Designing a minibinder against ribosomal protein bS6

The edge of a β-sheet poses a double chemical problem: its backbone needs hydrogen-bond partners, while the mixed greasy and charged side chains beside it need a matching surface. Here that edge belongs to small ribosomal subunit protein bS6 from a Chlamydiota bacterium. All structures and outcomes are computed rather than measured, with each effect judged by comparing how well modelled interfaces score.

Target sequence: MSKQQRVRLYEGMYILKSTLGEEAHQKALERIFGIITAQGGEVKKLFDMGRRRLAYEIKENREGHYILIFFEAPSSGLIEINRENGFHEDLLRSMIITAEVVPEEISFKQLVQV

Starting binder, 67 residues: GEFVLAFNVKGDSAFAKDILEFMVKKLEEYAKKSPKNQKKIEEAAEEIKKMLKAGESNVSAVFIFPD

Modelled complex:
Amino acid sequence: MSKQQRVRLYEGMYILKSTLGEEAHQKALERIFGIITAQGGEVKKLFDMGRRRLAYEIKENREGHYILIFFEAPSSGLIEINRENGFHEDLLRSMIITAEVVPEEISFKQLVQV
Amino acid sequence: GEFVLAFNVKGDSAFAKDILEFMVKKLEEYAKKSPKNQKKIEEAAEEIKKMLKAGESNVSAVFIFPD
């Protein structure tokens, strides 16, 4: 083996359907965690940002449930994580970016776009 | 250090527009911090802008900029 798998820290903003009941919401979250761990990743911290209106008023005016997850994963797994996020029918939006630190507190204004 | 940007957006083109514009902003911020990757980052931003112009829905991409 000429190359070792490197684990990096990522910041993911996840927007779930706000219409999910409590049980369905928890299952949708657990699926997000499973997608990460299936690629050898580990969830480090989760911030529940609450229900918020989507930035655009679209024809079906919808809220989303905003969740910020800091996780580690081998960077080789990010393509499959993103692909599996696409199959997750309760996940309206996911945005993953390389992060430097797991913050102690989060300001919604700083981290959430639309 | 490598830099990763990945997204998956479901819905109409208006819903995708917000995330695509956000992604362009993040790429432009990162380009200022990484002169060696600046050309590749600018190319990725142009690709996202093409998605915006095309009005695509249900968009996804992964951009990886190795160190």
């Amino acid at each position: 083996m000429s190359k070792q798998q490197r684990v990096r820290l990522y910041e993911g903003m996840y927007i779930l359907k706000s219409t999910l009941g409590e049980e369905a919401h928890q299952k949708a979250l657990e699926r997000i965690f499973g997608i990460i761990t299936a690629q050898g990743g580990e969830v480090k911290k989760l911030f529940d940002m609450g229900r918020r209106r989507l930035a655009y008023e679209i024809k079906e005016n919808r809220e989303g449930h905003y969740i910020l997850i800091f996780f580690e994963a081998p960077s080789s797994g990010l393509i499959e994580i993103n692909r599996e996020n696409g199959f997750h029918e309760d996940l309206l939006r996911s945005m993953i970016i390389t992060a430097e630190v797991v913050p102690e507190e989060i300001s919604f204004k700083q981290l959430v776009q639309v | 250090g490598e830099f990763v940007l990945a997204f998956n957006v479901k819905g109409d083109s208006a819903f995708a527009k917000d995330i695509l514009e956000f992604m362009v902003k993040k790429l432009e911020e990162y380009a200022k911090k990484s002169p060696k990757n600046q050309k590749k980052i600018e190319e990725a931003a142009e690709e996202i802008k093409k998605m915006l112009k095309a009005g695509e829905s249900n968009v996804s991409a992964v951009f990886i900029f190795p160190d």

The binder's first strand pairs with the target's backbone from L92 to T98. Its first helix lies over target R93 and M95, and its second strand meets target I79 and N82. Substitutions are always in the binder, and each variant is built on and compared with the current lead, the best design so far.

What does A14P do in the binder's first helix?

Prediction: It scores below the starting design. Alanine has no steady target contact, whereas proline rests against target I58. Proline also restricts the backbone and lacks an amide hydrogen, which may cost more than the contact returns.

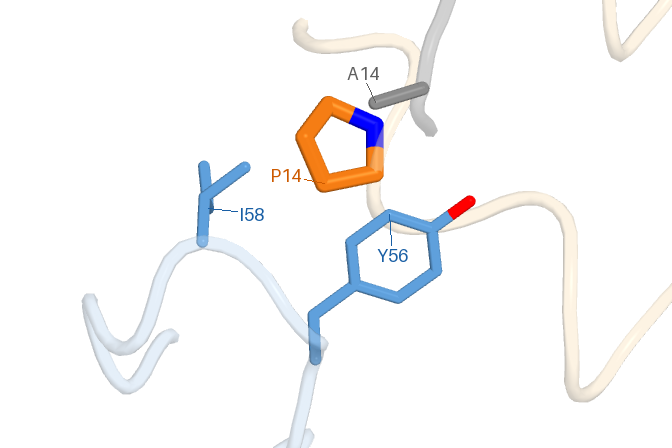
A14P near target Y56 and I58, with the old side chain gray, the new one orange and target residues blue. The close-ups each come from a single predicted structure, whose polar contacts are dashed; the discussion ignores those that don't recur across predictions.

How does L5F fare in the first strand?

Prediction: The substitution is expected to be harmful. Leucine lies against target I97, but with phenylalanine the modelled placement is too uncertain to read contacts from. The ring may suit this spot poorly, and the starting design stays.

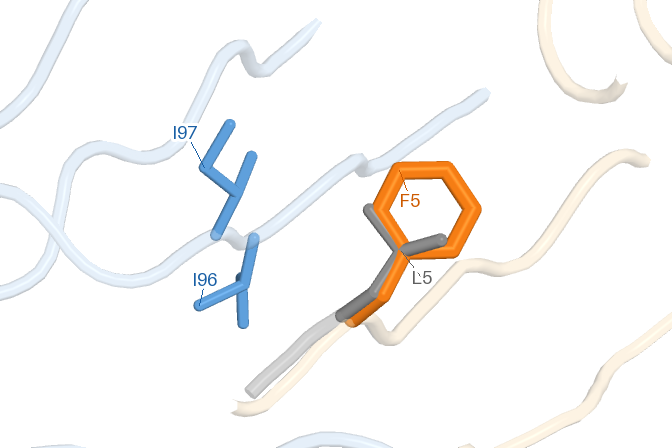
L5F beside target I96 and I97.

What follows from I19S in the first helix?

Prediction: Modelled binding strengthens greatly, and this variant becomes the current lead. Isoleucine presses against target R93, while serine only grazes it. Binder F15 loses its backbone hydrogen bond to that arginine, but binder F22 now contacts it, L5 reaches target M95, and D12 forms a salt bridge with target R62. A smaller side chain plausibly lets the helix settle better around the arginine.

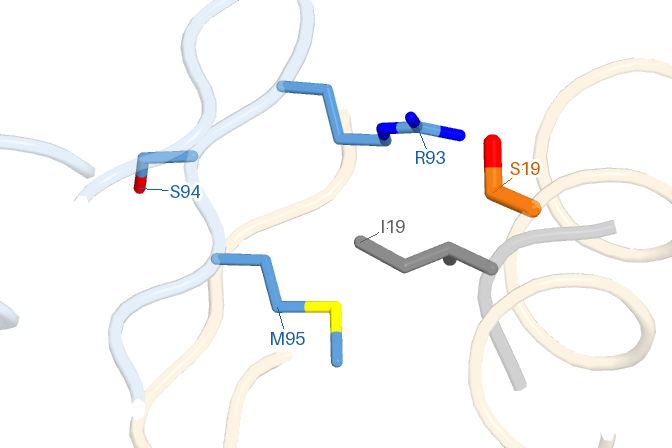
I19S with target R93, S94 and M95.

What happens with F7Y in the first strand?

Prediction: It scores far below the current lead. Both residues contact target M95 and hydrogen-bond through their backbone to target N82. However, binder F22 and M23 lose target R93, I64 loses target I79, and D12 approaches the like-charged target E60. The added hydroxyl may be hard to accommodate, shifting the surrounding packing.

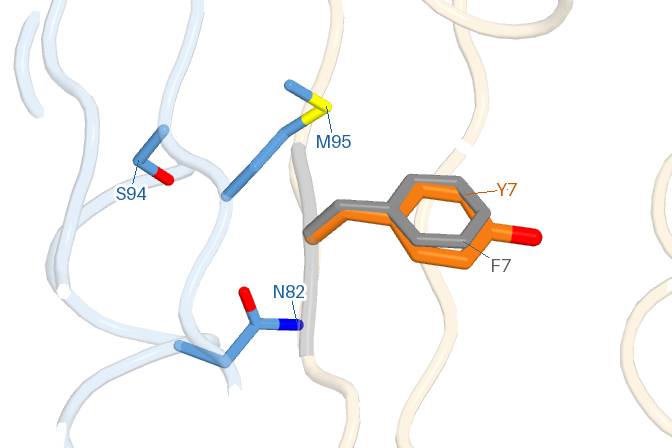
F7Y with target N82, S94 and M95.

What is the effect of L5I/K26R, in the first strand and first helix?

Prediction: The pair appears harmless, scoring about level with the current lead, and is not carried forward. Position 5 trades target M95 for I97, and position 26 trades contact with target M95 for a salt bridge to target E11. Both keep their chemical character, which may explain the tolerance, although opposing effects could also cancel.

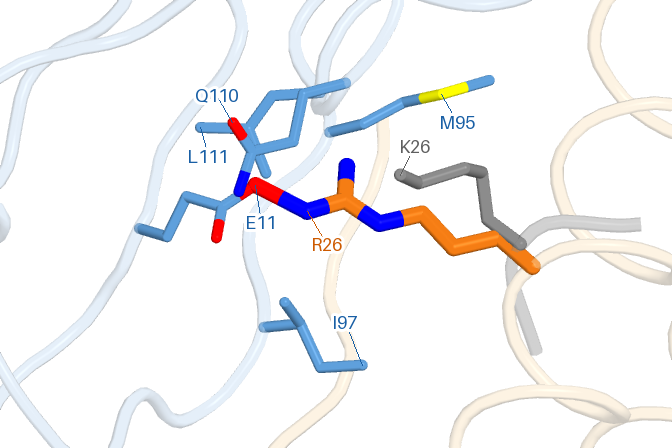
K26R with target E11, M95, I97, Q110 and L111.

How does A14P fare now that serine occupies position 19?

Prediction: It scores below the current lead. Where alanine has no steady partner, proline merely brushes target E60, and binder F22 and M23 lose target R93. A second setback suggests that proline itself disturbs how this helix sits.

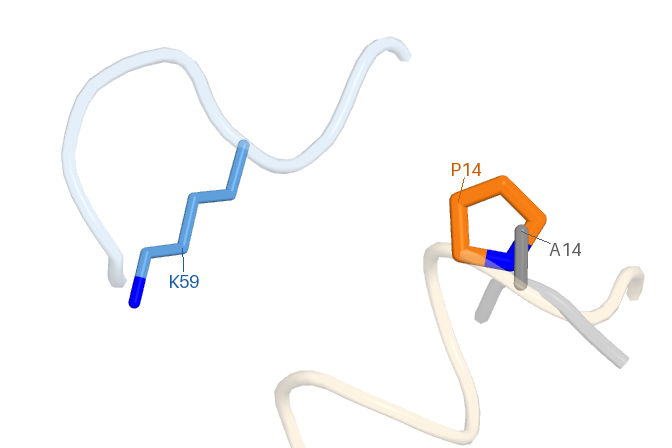
A14P near target K59.

What does S60N do in the second strand?

Prediction: It is expected to be helpful, and the variant becomes the current lead. Serine and asparagine both make only slight contact with target N82, so the local contacts do not explain the gain. Elsewhere, binder F3 gains target T98 and K26 gains target M13, hinting at a small adjustment of the whole interface.

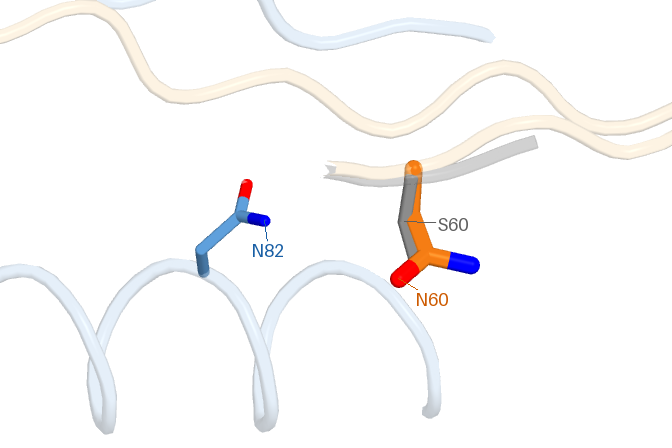
S60N beside target N82.

What comes of A14H/E21D, both in the first helix?

Prediction: Together they greatly weaken modelled binding. Histidine, replacing an alanine with no steady contact, just skims target E57, and neither acid at position 21 engages the target. Binder L5 loses target M95, and F22 loses target M13 and R93. Both new residues favor helices less than the old ones, a possible cause, but neither can be blamed individually.

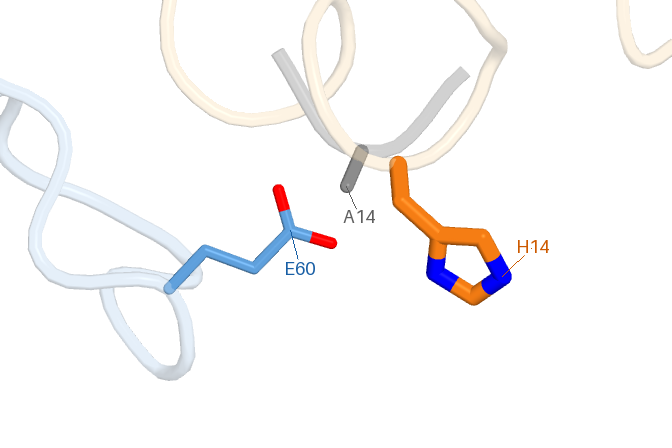
A14H near target E60.

How does P66E fare in the loop at the binder's C-terminal end?

Prediction: It scores far below the current lead. Neither residue has a steady target contact, so the contacts offer no explanation. Proline may help hold the binder's own shape.

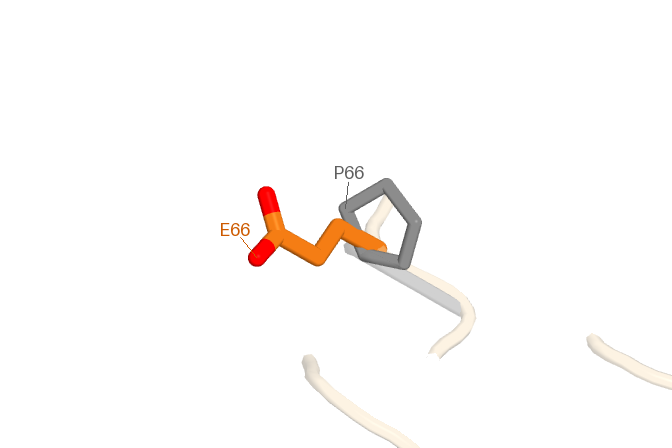
P66E, with no target residue close enough to be drawn.

What is the effect of F7L/D18E, in the first strand and first helix?

Prediction: The pair scores above the current lead and replaces it. Leucine keeps phenylalanine's contact with target M95 and its backbone bond to target N82. Aspartate 18 sits against target E57, a like charge, whereas the longer glutamate lies along target A55 and Y56 and forms a salt bridge with target R93.

Binder K26 also gains a salt bridge with target E11, N60 a hydrogen bond to target N82, and F15 a contact with target I15, while a few packing contacts lapse. Exchanging repulsion for attraction is an appealing explanation, but the credit cannot be divided between the substitutions.

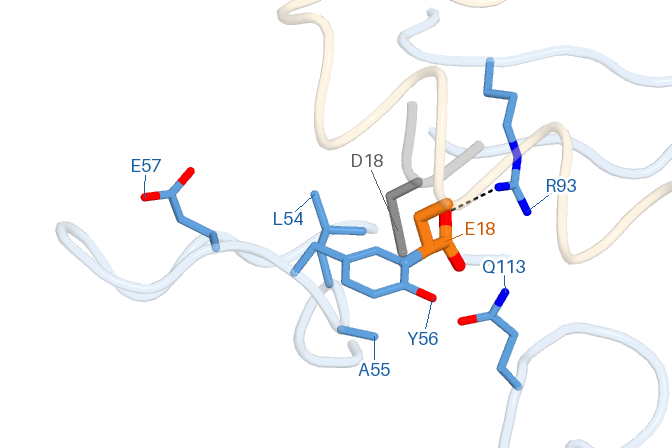
D18E with target L54, A55, Y56, E57, R93 and Q113.

What happens with L5R in the first strand?

Prediction: It is expected to be very harmful. Leucine now only lightly meets target I96 and I97, and arginine lies against I97. Yet binder F3 loses that isoleucine, S19 loses packing with target R93, and F22 loses target M13. A long, charged side chain probably fits this greasy patch poorly.

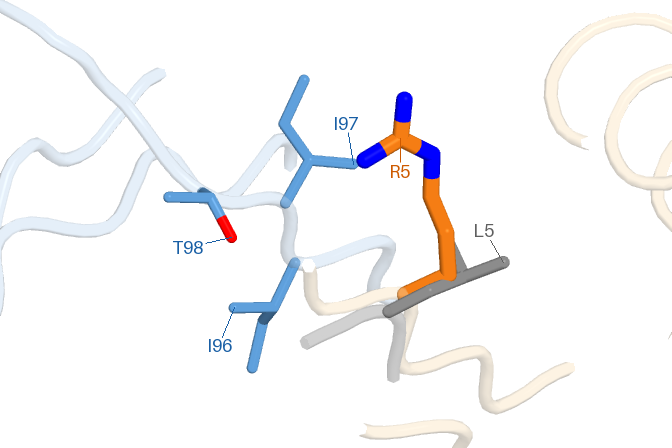
L5R with target I96, I97 and T98.

What does K26E do in the first helix?

Prediction: Modelled binding weakens. Lysine forms a salt bridge with target E11 and rests on target M13; glutamate does neither and only grazes target M95. Binder F15 and F22 also lose contacts. The nearby target acid likely favors a positive partner, consistent with the tolerance of arginine in L5I/K26R.

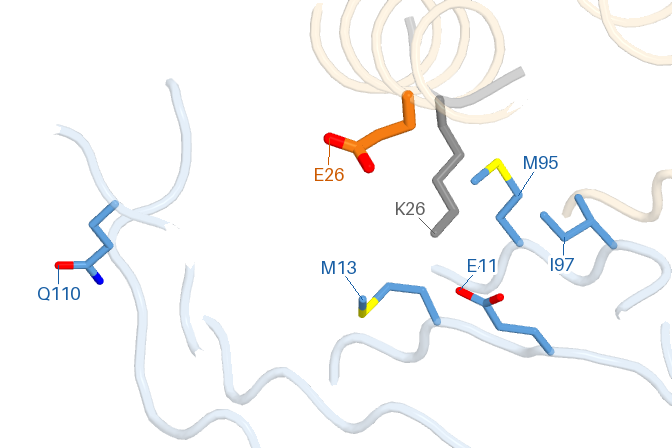
K26E with target E11, M13, M95, I97 and Q110.

How does K26M/A61F fare, spanning the first helix and second strand?

Prediction: This variant falls far below the current lead. Methionine gives up lysine's contacts with target E11 and M13 and only brushes target I97. Position 61 keeps its backbone bond to target N82, while binder F15 and S19 lose packing with target R93. The missing charge, the added bulk or both could be responsible.

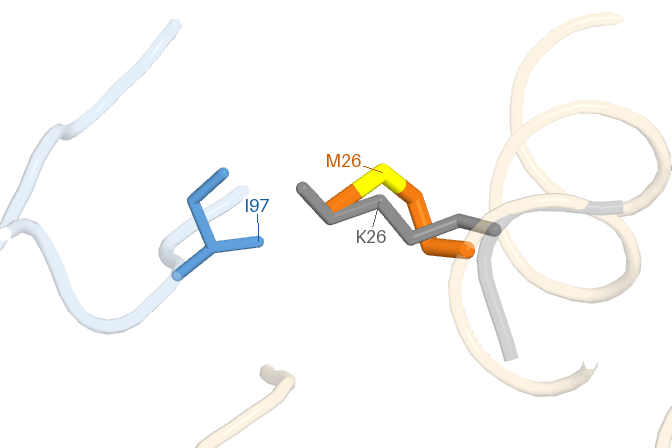
K26M near target I97, with the old binder laid onto the new pose.

What follows from A14Q/Y30D, both in the first helix?

Prediction: A large weakening of binding is predicted. Alanine's faint contact with target Y56 disappears with glutamine. Tyrosine 30 covers target I97 and hydrogen-bonds to the backbone of target T98 and E100; aspartate loses these contacts and sits near the like-charged target E11. That makes Y30D the likelier culprit, though it is not tested alone.

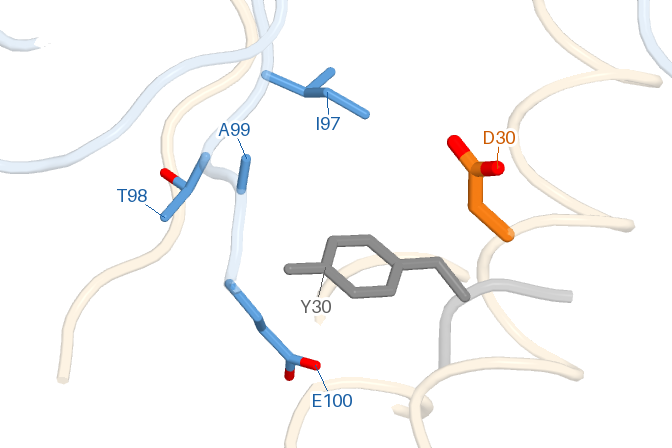
Y30D with target I97, T98, A99 and E100.

What is the effect of S19A in the first helix?

Prediction: It appears harmless, with about the same score, so serine stays. In the current lead, serine both touches and hydrogen-bonds to target R93, while alanine keeps only the nonpolar contact. Together with I19S, this suggests that small size matters more than the hydroxyl.

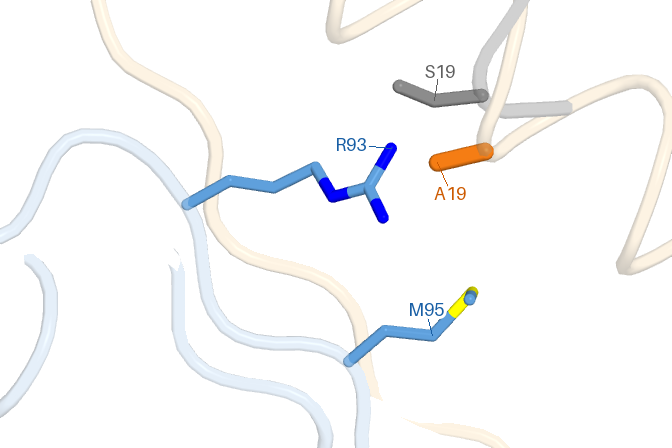
S19A with target R93 and M95.

What does E21R do in the first helix?

Prediction: The score is essentially unchanged, and the substitution is not kept. Neither side chain has a steady target contact, which probably explains why reversing the charge matters so little.

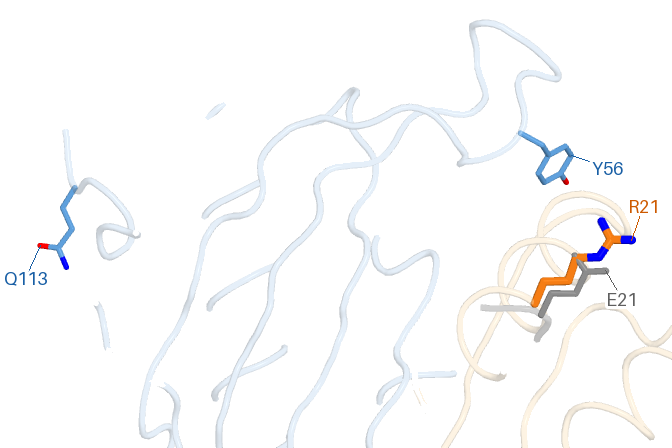
E21R near target Y56 and Q113.

How does I64A fare in the second strand?

Prediction: It scores far below the current lead. Isoleucine makes slight contact with target I79, and alanine has no steady partner. Farther away, binder F15 loses target R93, and F22 loses target M13 and L111. The penalty seems too large for the local contact, so isoleucine may also support the binder's fold.

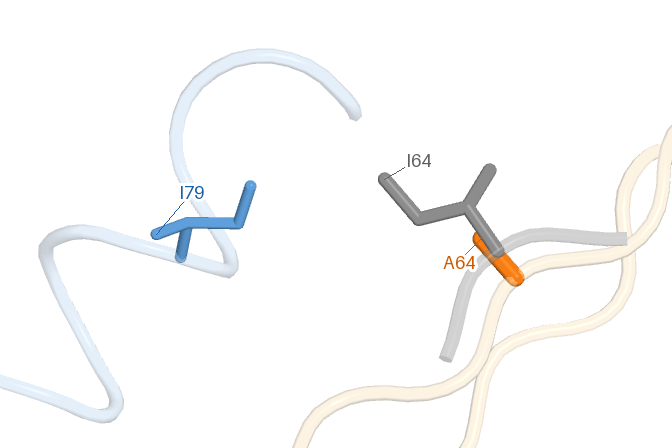
I64A beside target I79.

What happens when L5F is made in the current lead?

Prediction: It is expected to weaken binding. Phenylalanine lies against target I97, where leucine only skims I96 and I97, and binder D67 gains a salt bridge with target R8. However, binder K10 loses its hydrogen bond to the backbone of target G86, F15 loses target I15, and S19 loses packing with target R93. The ring may gain its contact by displacing others.

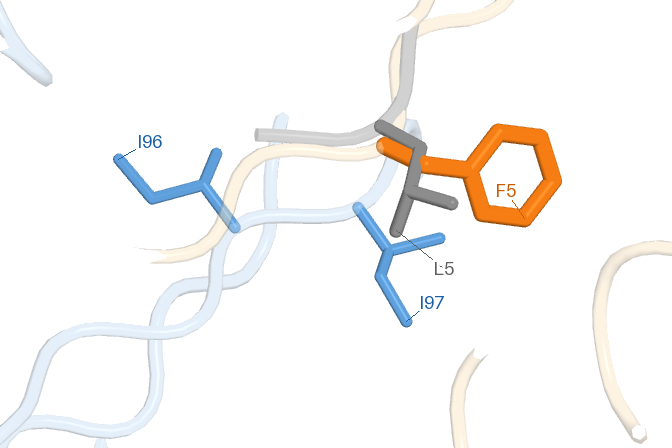
L5F with target I96 and I97.

The best design overall is the current lead, carrying F7L/D18E/I19S/S60N. It scores far above the starting design, and its interface is predicted with confidence.

Final sequence: GEFVLALNVKGDSAFAKESLEFMVKKLEEYAKKSPKNQKKIEEAAEEIKKMLKAGESNVNAVFIFPD

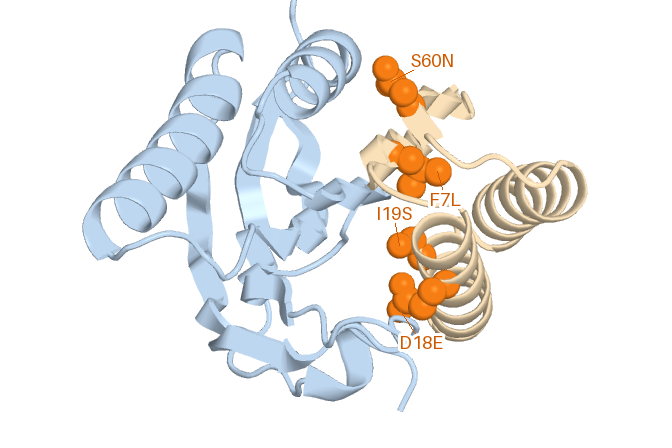
The whole final complex, with the target pale blue, the binder pale orange and the side chains that differ from the start as orange spheres.

For this target, the predictions favor a paired strand with a closely fitted helix beside it. Binder V4, A6, N8 and K10 pair with the backbone of target T98, I96, S94 and L92, respectively, although these positions are never varied. Along that strand, moderate aliphatic side chains suit positions 5 and 7, and phenylalanine also serves at 7. On the second strand, asparagine is preferred to serine at 60, beside target N82.

In the helix, the predictions favor a small residue at 19 against target R93 and a positive one at 26 facing target E11. Glutamate at 18, reaching target R93, and tyrosine at 30, over target I97, also appear suitable, though the evidence comes from paired substitutions. Binder F15, F22 and M23 supply nonpolar cover for target I15, M13 and M95.

The predictions argue against phenylalanine or arginine at 5, tyrosine at 7, proline at 14, bulky isoleucine at 19 and glutamate at 26. They also favor keeping binder I64 and P66, even though these residues make little or no contact with the target.